# Tuning a minibinder against an AraC/XylS-type protein

The target, an AraC/XylS-type helix-turn-helix domain-containing protein from Pseudomonadota: MRHPPRERLGRHRHDEAFVALVLAGGYVEAGDTGRHHLRAGDVLAHRRWEYHLDEVAGSGAQVLILPLPTAWEAATHAVASDPDAVVRLAERDLHAALDLLTASLTELPIPASDWPDLLAARLRQDPDAPVASWARELGLHPGSLARGFRQVFGVTPAAYRLFQRTHRALGHIARGDAGLAAVAAQCRFADQAHMSRAIRRMTGLAPSQLRGTLSGGGDRPTG

The starting design, a 65-residue minibinder: MRDEWEFIGERTLLSGREVEVFRTEDSGTPFYIGRFLTQPDVYLVFINLPPDKPTPAPYRFRDDE

Modelled complex:
Amino acid sequence: MRHPPRERLGRHRHDEAFVALVLAGGYVEAGDTGRHHLRAGDVLAHRRWEYHLDEVAGSGAQVLILPLPTAWEAATHAVASDPDAVVRLAERDLHAALDLLTASLTELPIPASDWPDLLAARLRQDPDAPVASWARELGLHPGSLARGFRQVFGVTPAAYRLFQRTHRALGHIARGDAGLAAVAAQCRFADQAHMSRAIRRMTGLAPSQLRGTLSGGGDRPTG
Amino acid sequence: MRDEWEFIGERTLLSGREVEVFRTEDSGTPFYIGRFLTQPDVYLVFINLPPDKPTPAPYRFRDDE
Repeated sequence: MRHPPRERLGRHRHDEAFVALVLAGGYVEAGDTGRHHLRAGDVLAHRRWEYHLDEVAGSGAQVLILPLPTAWEAATHAVASDPDAVVRLAERDLHAALDLLTASLTELPIPASDWPDLLAARLRQDPDAPVASWARELGLHPGSLARGFRQVFGVTPAAYRLFQRTHRALGHIARGDAGLAAVAAQCRFADQAHMSRAIRRMTGLAPSQLRGTLSGGGDRPTG
Repeated sequence: MRDEWEFIGERTLLSGREVEVFRTEDSGTPFYIGRFLTQPDVYLVFINLPPDKPTPAPYRFRDDE
């Protein structure tokens, strides 16, 4: 038996933060916040410069895209109780639509997952986690680990780790509470130049251009 | 990016709301993007939807196009 392959949108980034509310159909998104199985009513938050790939069912998907507010504290993946009300309000009052959406979310439990999801979660929780020892605990060959992880997330575990370190560095830079050399050391880059290259590759911007503008930070540090 | 999107016109959803419609694609997967004229920071995105299947109301385009 054979059915058409899923359509795959290769790993890409978005320069603006946004919330996706699925209105119809569905897709699977694997990215910097994990792998999310999305269907009508599901909500997924995206910060600036998060990378992901998407696998879209043959029936397609319809999605409402809203700007992510800077004060978004809801879960990354959640369910909206009344998507139609959010759409109707978004057409005429964006702030009211975001308020309604935020007030109506129910966080989804993270389901049991395959080993690539477990590794991605471990690297998000601790980008310094030793992948080789983790693979041994699960009975996985290190040589095939990169191939299997890449099949799901579109990058190797080493690249995924670097993305996680870089997102952490962006958070520190947005808060402005440490100098760039200190941030690079805290996030375990080889040096400040290594961190700056990773940031520029991810965002297109130098670290100095990013202070005070990153989502999720908000407050200015005291110095 | 909007500079890479092909503007194909304005359309009216079944809800009565007007959107600017753009066509684009990624890796051969077609997208249609509807941006609300009254709230341009909000988009509807249609990913690989079969053209012969109805979308749920009120998000469907009217058939006058």

The site centers on a target strand running from A61 to P67. The binder lays its fourth strand alongside it, with Y43, V45 and I47 making backbone hydrogen bonds to target I65, V63 and A61. Nearby, binder R17, F36, T38 and Q39 gather around E91 on a target helix. Binder T29 reaches target E7 and L9, and binder Y59 rests on target L23 and V87.

Every structure and binding outcome here comes from computation, not measurement. Each mutant is built on and compared with the best design so far, the incumbent, and swaps always refer to binder residues.

## 1. S27Q, Q39K, V42Y and Y43W

What happens when these swaps arrive together?

Result: Predicted affinity falls, and the mutant has no reliable modelled pose. In the incumbent, S27 grazes target G10, Q39 lies against target E91, V42 sits among target L64, L66 and A90, and Y43 covers target I65. Larger rings at 42 and 43 may crowd the paired strands, but no single swap can be blamed.

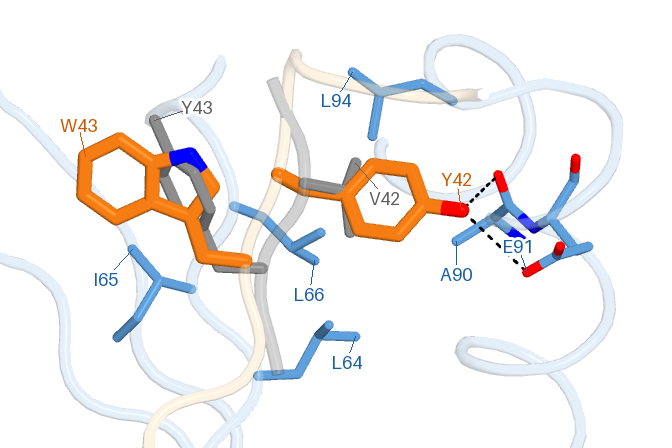
V42Y and Y43W near target L64, I65, L66 and A90, with old side chains in gray, new ones in orange and target residues in blue. Throughout, dashed lines are the polar contacts of just the one model drawn; only those that persist from model to model count as bonds in the text.

## 2. Y59V

Can a small, branched side chain stand in for this loop tyrosine?

Result: Predicted binding is essentially unchanged. Valine gives up the ring's packing on target L23 and V87 and only brushes target D84. Binder P58 now meets V87, which may compensate.

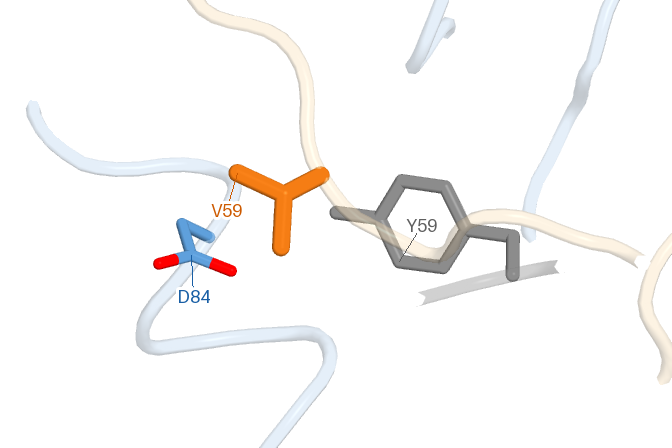
Y59V beside target D84, with the old binder overlaid on the new pose.

## 3. Y59H

What about a smaller, more polar ring?

Result: The mutant is predicted to bind about as well as the incumbent. Histidine finds no lasting partner, but binder R17 picks up target V87 and R88, and binder V42 reaches target L94. These contacts may offset the missing tyrosine.

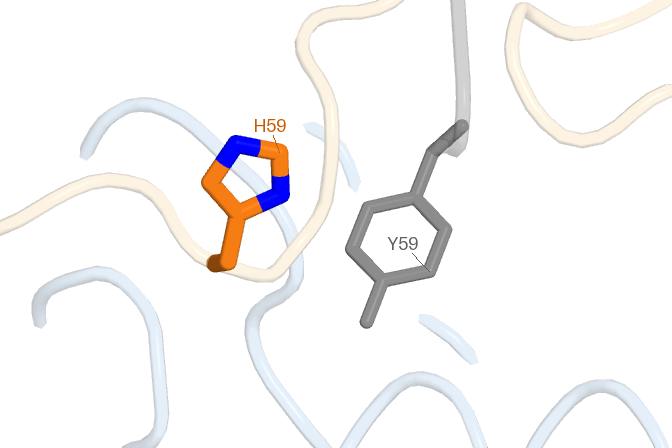
Y59H with the old binder overlaid on the new pose and no target residue near enough to draw.

## 4. Y43G

Does position 43 need a side chain?

Result: The swap brings a predicted loss. Glycine keeps the backbone hydrogen bond to target I65 but has nothing to pack against its side chain. That missing nonpolar contact probably matters, as may glycine's tendency to loosen strands.

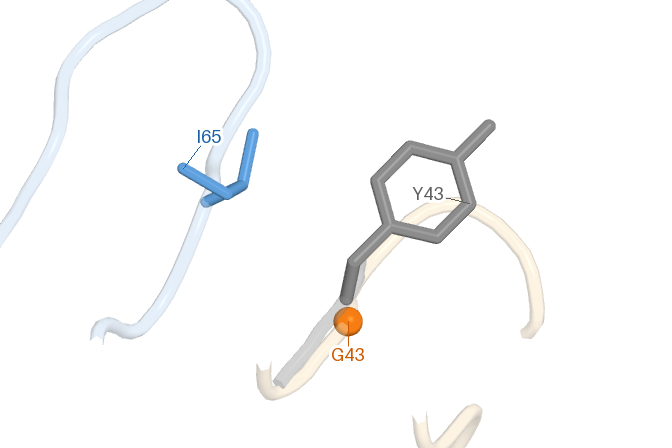
Y43G next to target I65.

## 5. V42A

How does the neighboring position respond to trimming?

Result: Predicted affinity holds steady. Valine nestles against target L64, L66 and A90, while alanine only skims target I65, L66, A90 and L94. The extra bulk seems to add little, and the starting design remains the incumbent.

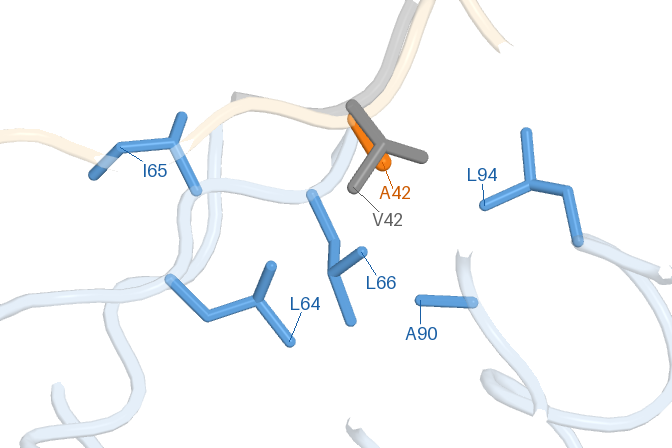
V42A among target L64, I65, L66, A90 and L94.

## 6. F46W

What does a larger aromatic do farther along the strand?

Result: Predicted binding is improved, and this mutant becomes the incumbent. Both rings lie against target Q62, so there is no new partner. Tryptophan's broader face may cover the glutamine more fully.

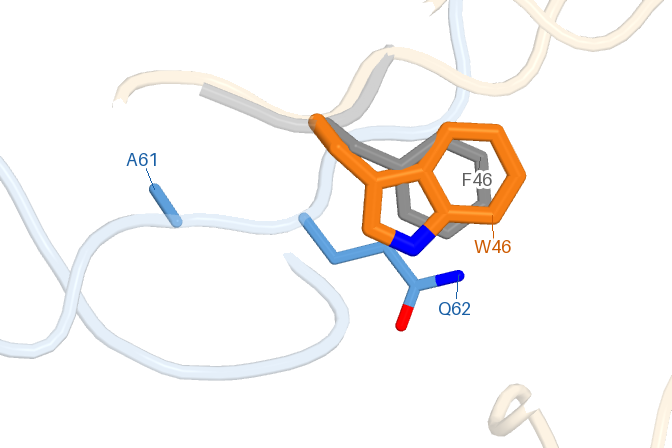
F46W beside target A61 and Q62.

## 7. F61L

Does a loop residue with no lasting target contact matter?

Result: Predicted affinity rises, so F61L joins F46W in the incumbent. Leucine stays clear of the target, as phenylalanine does, while elsewhere binder D26 settles against target L9. The effect may be indirect, and the contacts do not reveal how it arises.

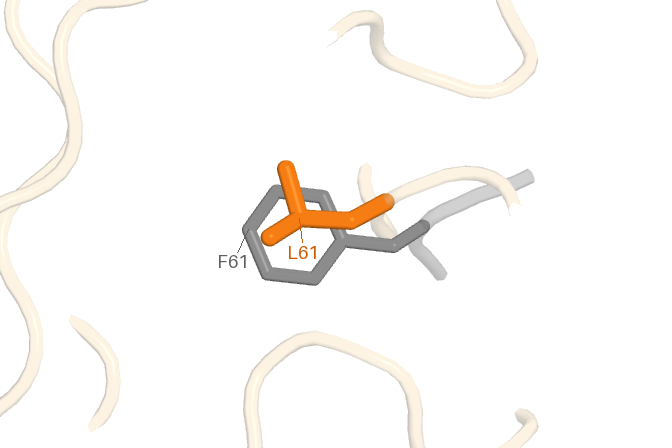
F61L, with no target residue near enough to draw.

## 8. P56F

What if a loop proline becomes an aromatic?

Result: This mutant is predicted to bind worse. Proline has no persistent target contact, and phenylalanine merely grazes target Q62. Binder Q39 and N48 gain packing on target E91 and E7, so the contacts do not explain the drop. Proline's rigidity may help shape the loop.

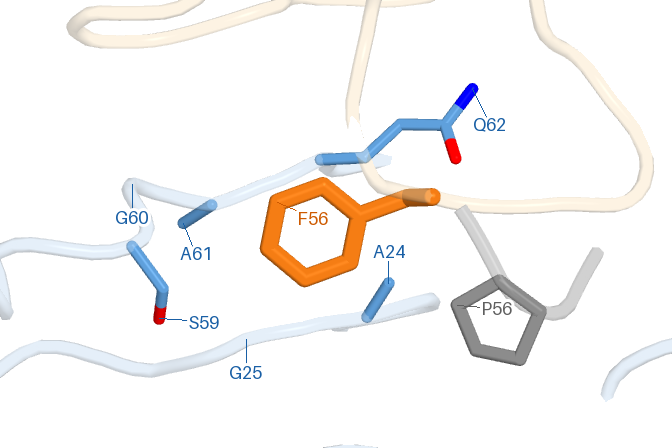
P56F near target A24 and S59 to Q62, with the old binder overlaid on the new pose.

## 9. Y59V

How does this swap fare with F46W and F61L in place?

Result: This time, predicted binding is reduced. In the current incumbent, Y59 packs on target L23 and V87 and hydrogen bonds to target D84, while its backbone bonds to target Q62. Valine keeps L23 and the backbone bond but loses V87 and D84, although binder N48 gains target E7.

The starting design lacks the D84 bond, which may be why it tolerates valine and histidine. A swap's effect can depend on the design around it.

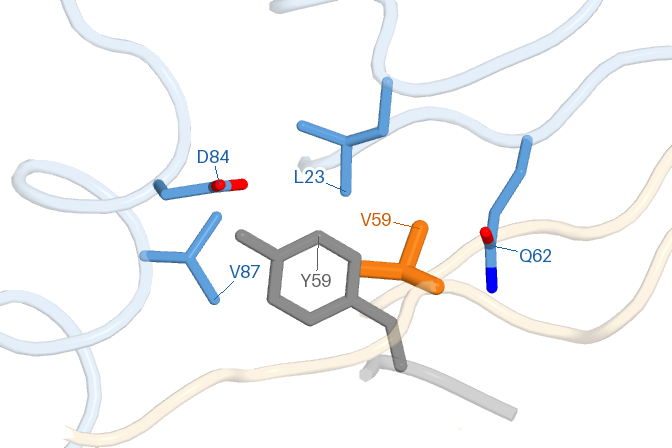
Y59V among target L23, Q62, D84 and V87.

## 10. F36T

Can a small polar residue replace the ring facing target E91?

Result: Predicted affinity falls sharply. Phenylalanine packs on E91, whose side chain offers a nonpolar stretch beneath its charged tip, whereas threonine makes no sustained target contact. Binder Q39 moves against E91, and binder T29 loses its packing on target E7.

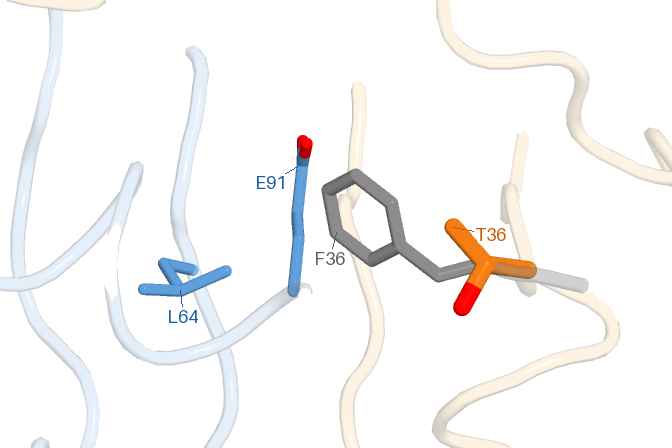
F36T near target L64 and E91.

## 11. F31I

Does position 31 need to be aromatic?

Result: There is no clear change in predicted binding, and the incumbent stays. Isoleucine meets target L9 just as phenylalanine does, and binder I47 now touches it too. Either hydrophobic shape appears to suit this leucine.

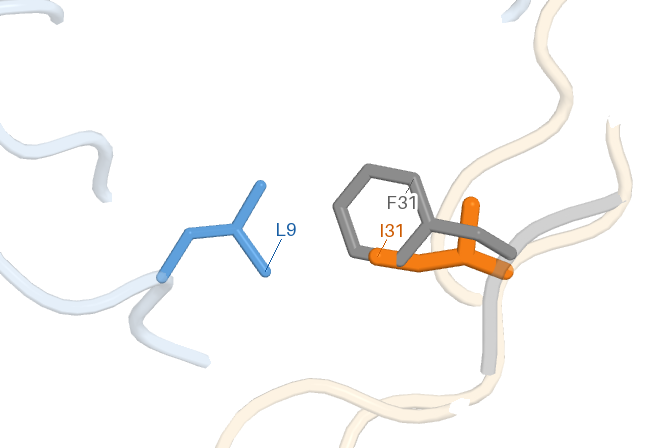
F31I beside target L9.

## 12. Q39L, V45D, I47V and Y59K

What comes of changing the pairing strand and nearby loops at once?

Result: The predicted loss is large, and no dependable pose emerges. In the incumbent, Q39 touches target L94, V45 and I47 pair with the target strand, I47 also covers target V56, and Y59 spans target L23, D84 and V87. Aspartate is a poor strand former and costly to bury, making V45D a plausible suspect, but its effect cannot be separated from the others.

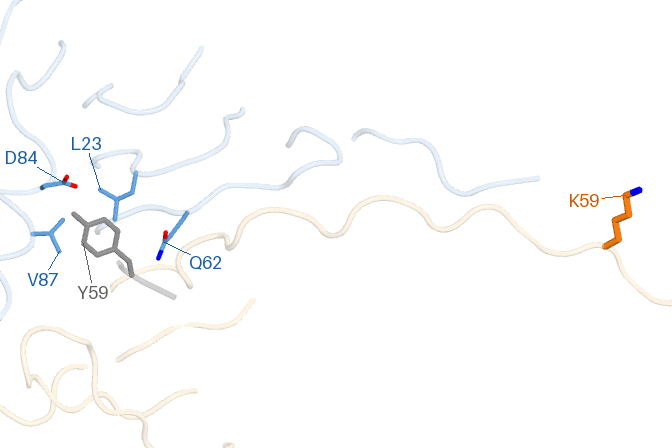
Y59K near target L23, Q62, D84 and V87, with the mutant overlaid on the earlier design's pose.

## 13. F36A

Is a small nonpolar residue enough at position 36?

Result: The mutant is predicted to bind far worse. Alanine hardly reaches target E91, and binder V42 loses target L64, though binder N48 gains target E7. Since polar threonine and nonpolar alanine both cost so much, the ring's bulk probably matters, perhaps also as support for neighboring contacts.

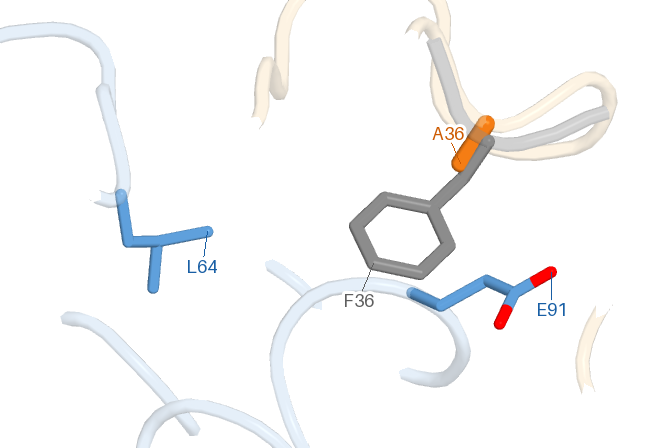
F36A near target L64 and E91.

## 14. R17A, D26E, V42A and L49M

How do swaps spread across the interface combine?

Result: They yield a predicted gain, and all are carried into the new incumbent. Binder A17 still touches target E91, giving up arginine's salt bridge but also its potentially repulsive closeness to target R92. Binder E26 has a lighter hold on target L9 than aspartate does, and A42 trades target L64 and L66 for A90.

Binder M49 packs on target G60 and A61, which leucine only brushes, and binder Q39 gains target A90 and R92. Charge relief and a closer methionine fit could both help, but no swap can take individual credit. V42A alone is neutral in the starting design.

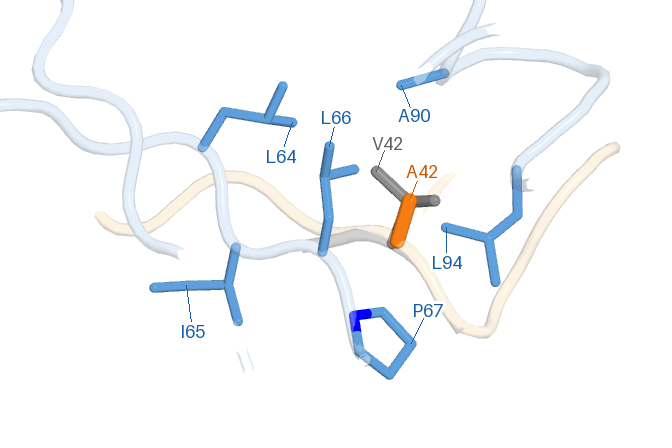
V42A among target L64 to P67, A90 and L94.

## 15. T38K, D41I, I47V and A57M

What is the net effect of these loop and strand swaps?

Result: Predicted affinity stays about level, so none is kept. Binder I41 adds target L94 to the existing P67 contact, V47 preserves the strand pairing and target V56 contact, and E26 firms up against target L9.

Meanwhile, binder K38 loses threonine's hydrogen bond to the target E91 backbone. Binder M57 and Y59 no longer pack on target Q62, and Q39 and A42 lose target A90. Gains and losses may cancel.

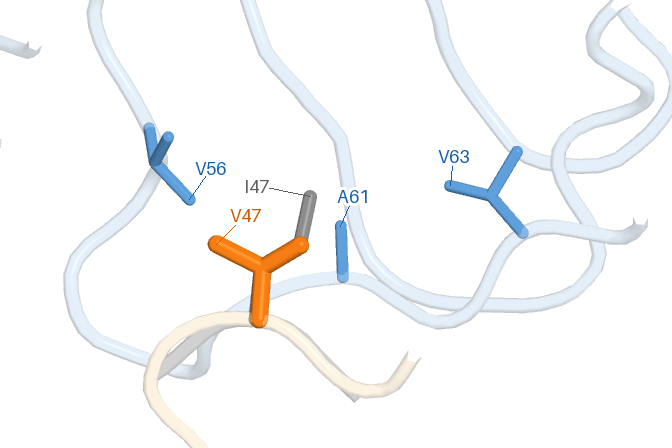
I47V beside target V56, A61 and V63.

## What this target wants

The best design is mutant 14, carrying R17A, D26E, V42A, F46W, L49M and F61L. It has a confidently modelled interface and is predicted to bind far better than the start.

Its sequence: MRDEWEFIGERTLLSGAEVEVFRTEESGTPFYIGRFLTQPDAYLVWINMPPDKPTPAPYRLRDDE

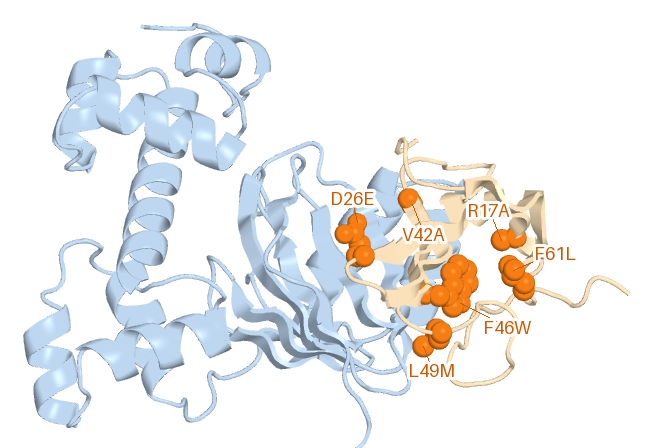
The final complex, with the target in pale blue, the binder in pale orange and side chains that differ from the start as orange spheres.

The predictions favor a binder strand paired to target A61, V63 and I65 through positions 47, 45 and 43. Along it, they favor tyrosine over glycine at 43, against target I65, and tryptophan over phenylalanine at 46, against target Q62. Binder position 42 can be small.

Beyond the strand, they favor a bulky ring at binder 36 against target E91, and tyrosine at 59 where it can reach target D84 and V87. Either hydrophobic residue tried at binder 31 suits target L9. Proline at 56 and leucine at 61 are preferred despite making no lasting target contact, while A17, E26 and M49 are supported only as part of a group.

The predictions argue most strongly against shrinking F36, and also against stripping Y43 or replacing P56 with phenylalanine. Extra bulk at 42 and 43 and a charge at 45 deserve caution, though that evidence comes only from combined swaps.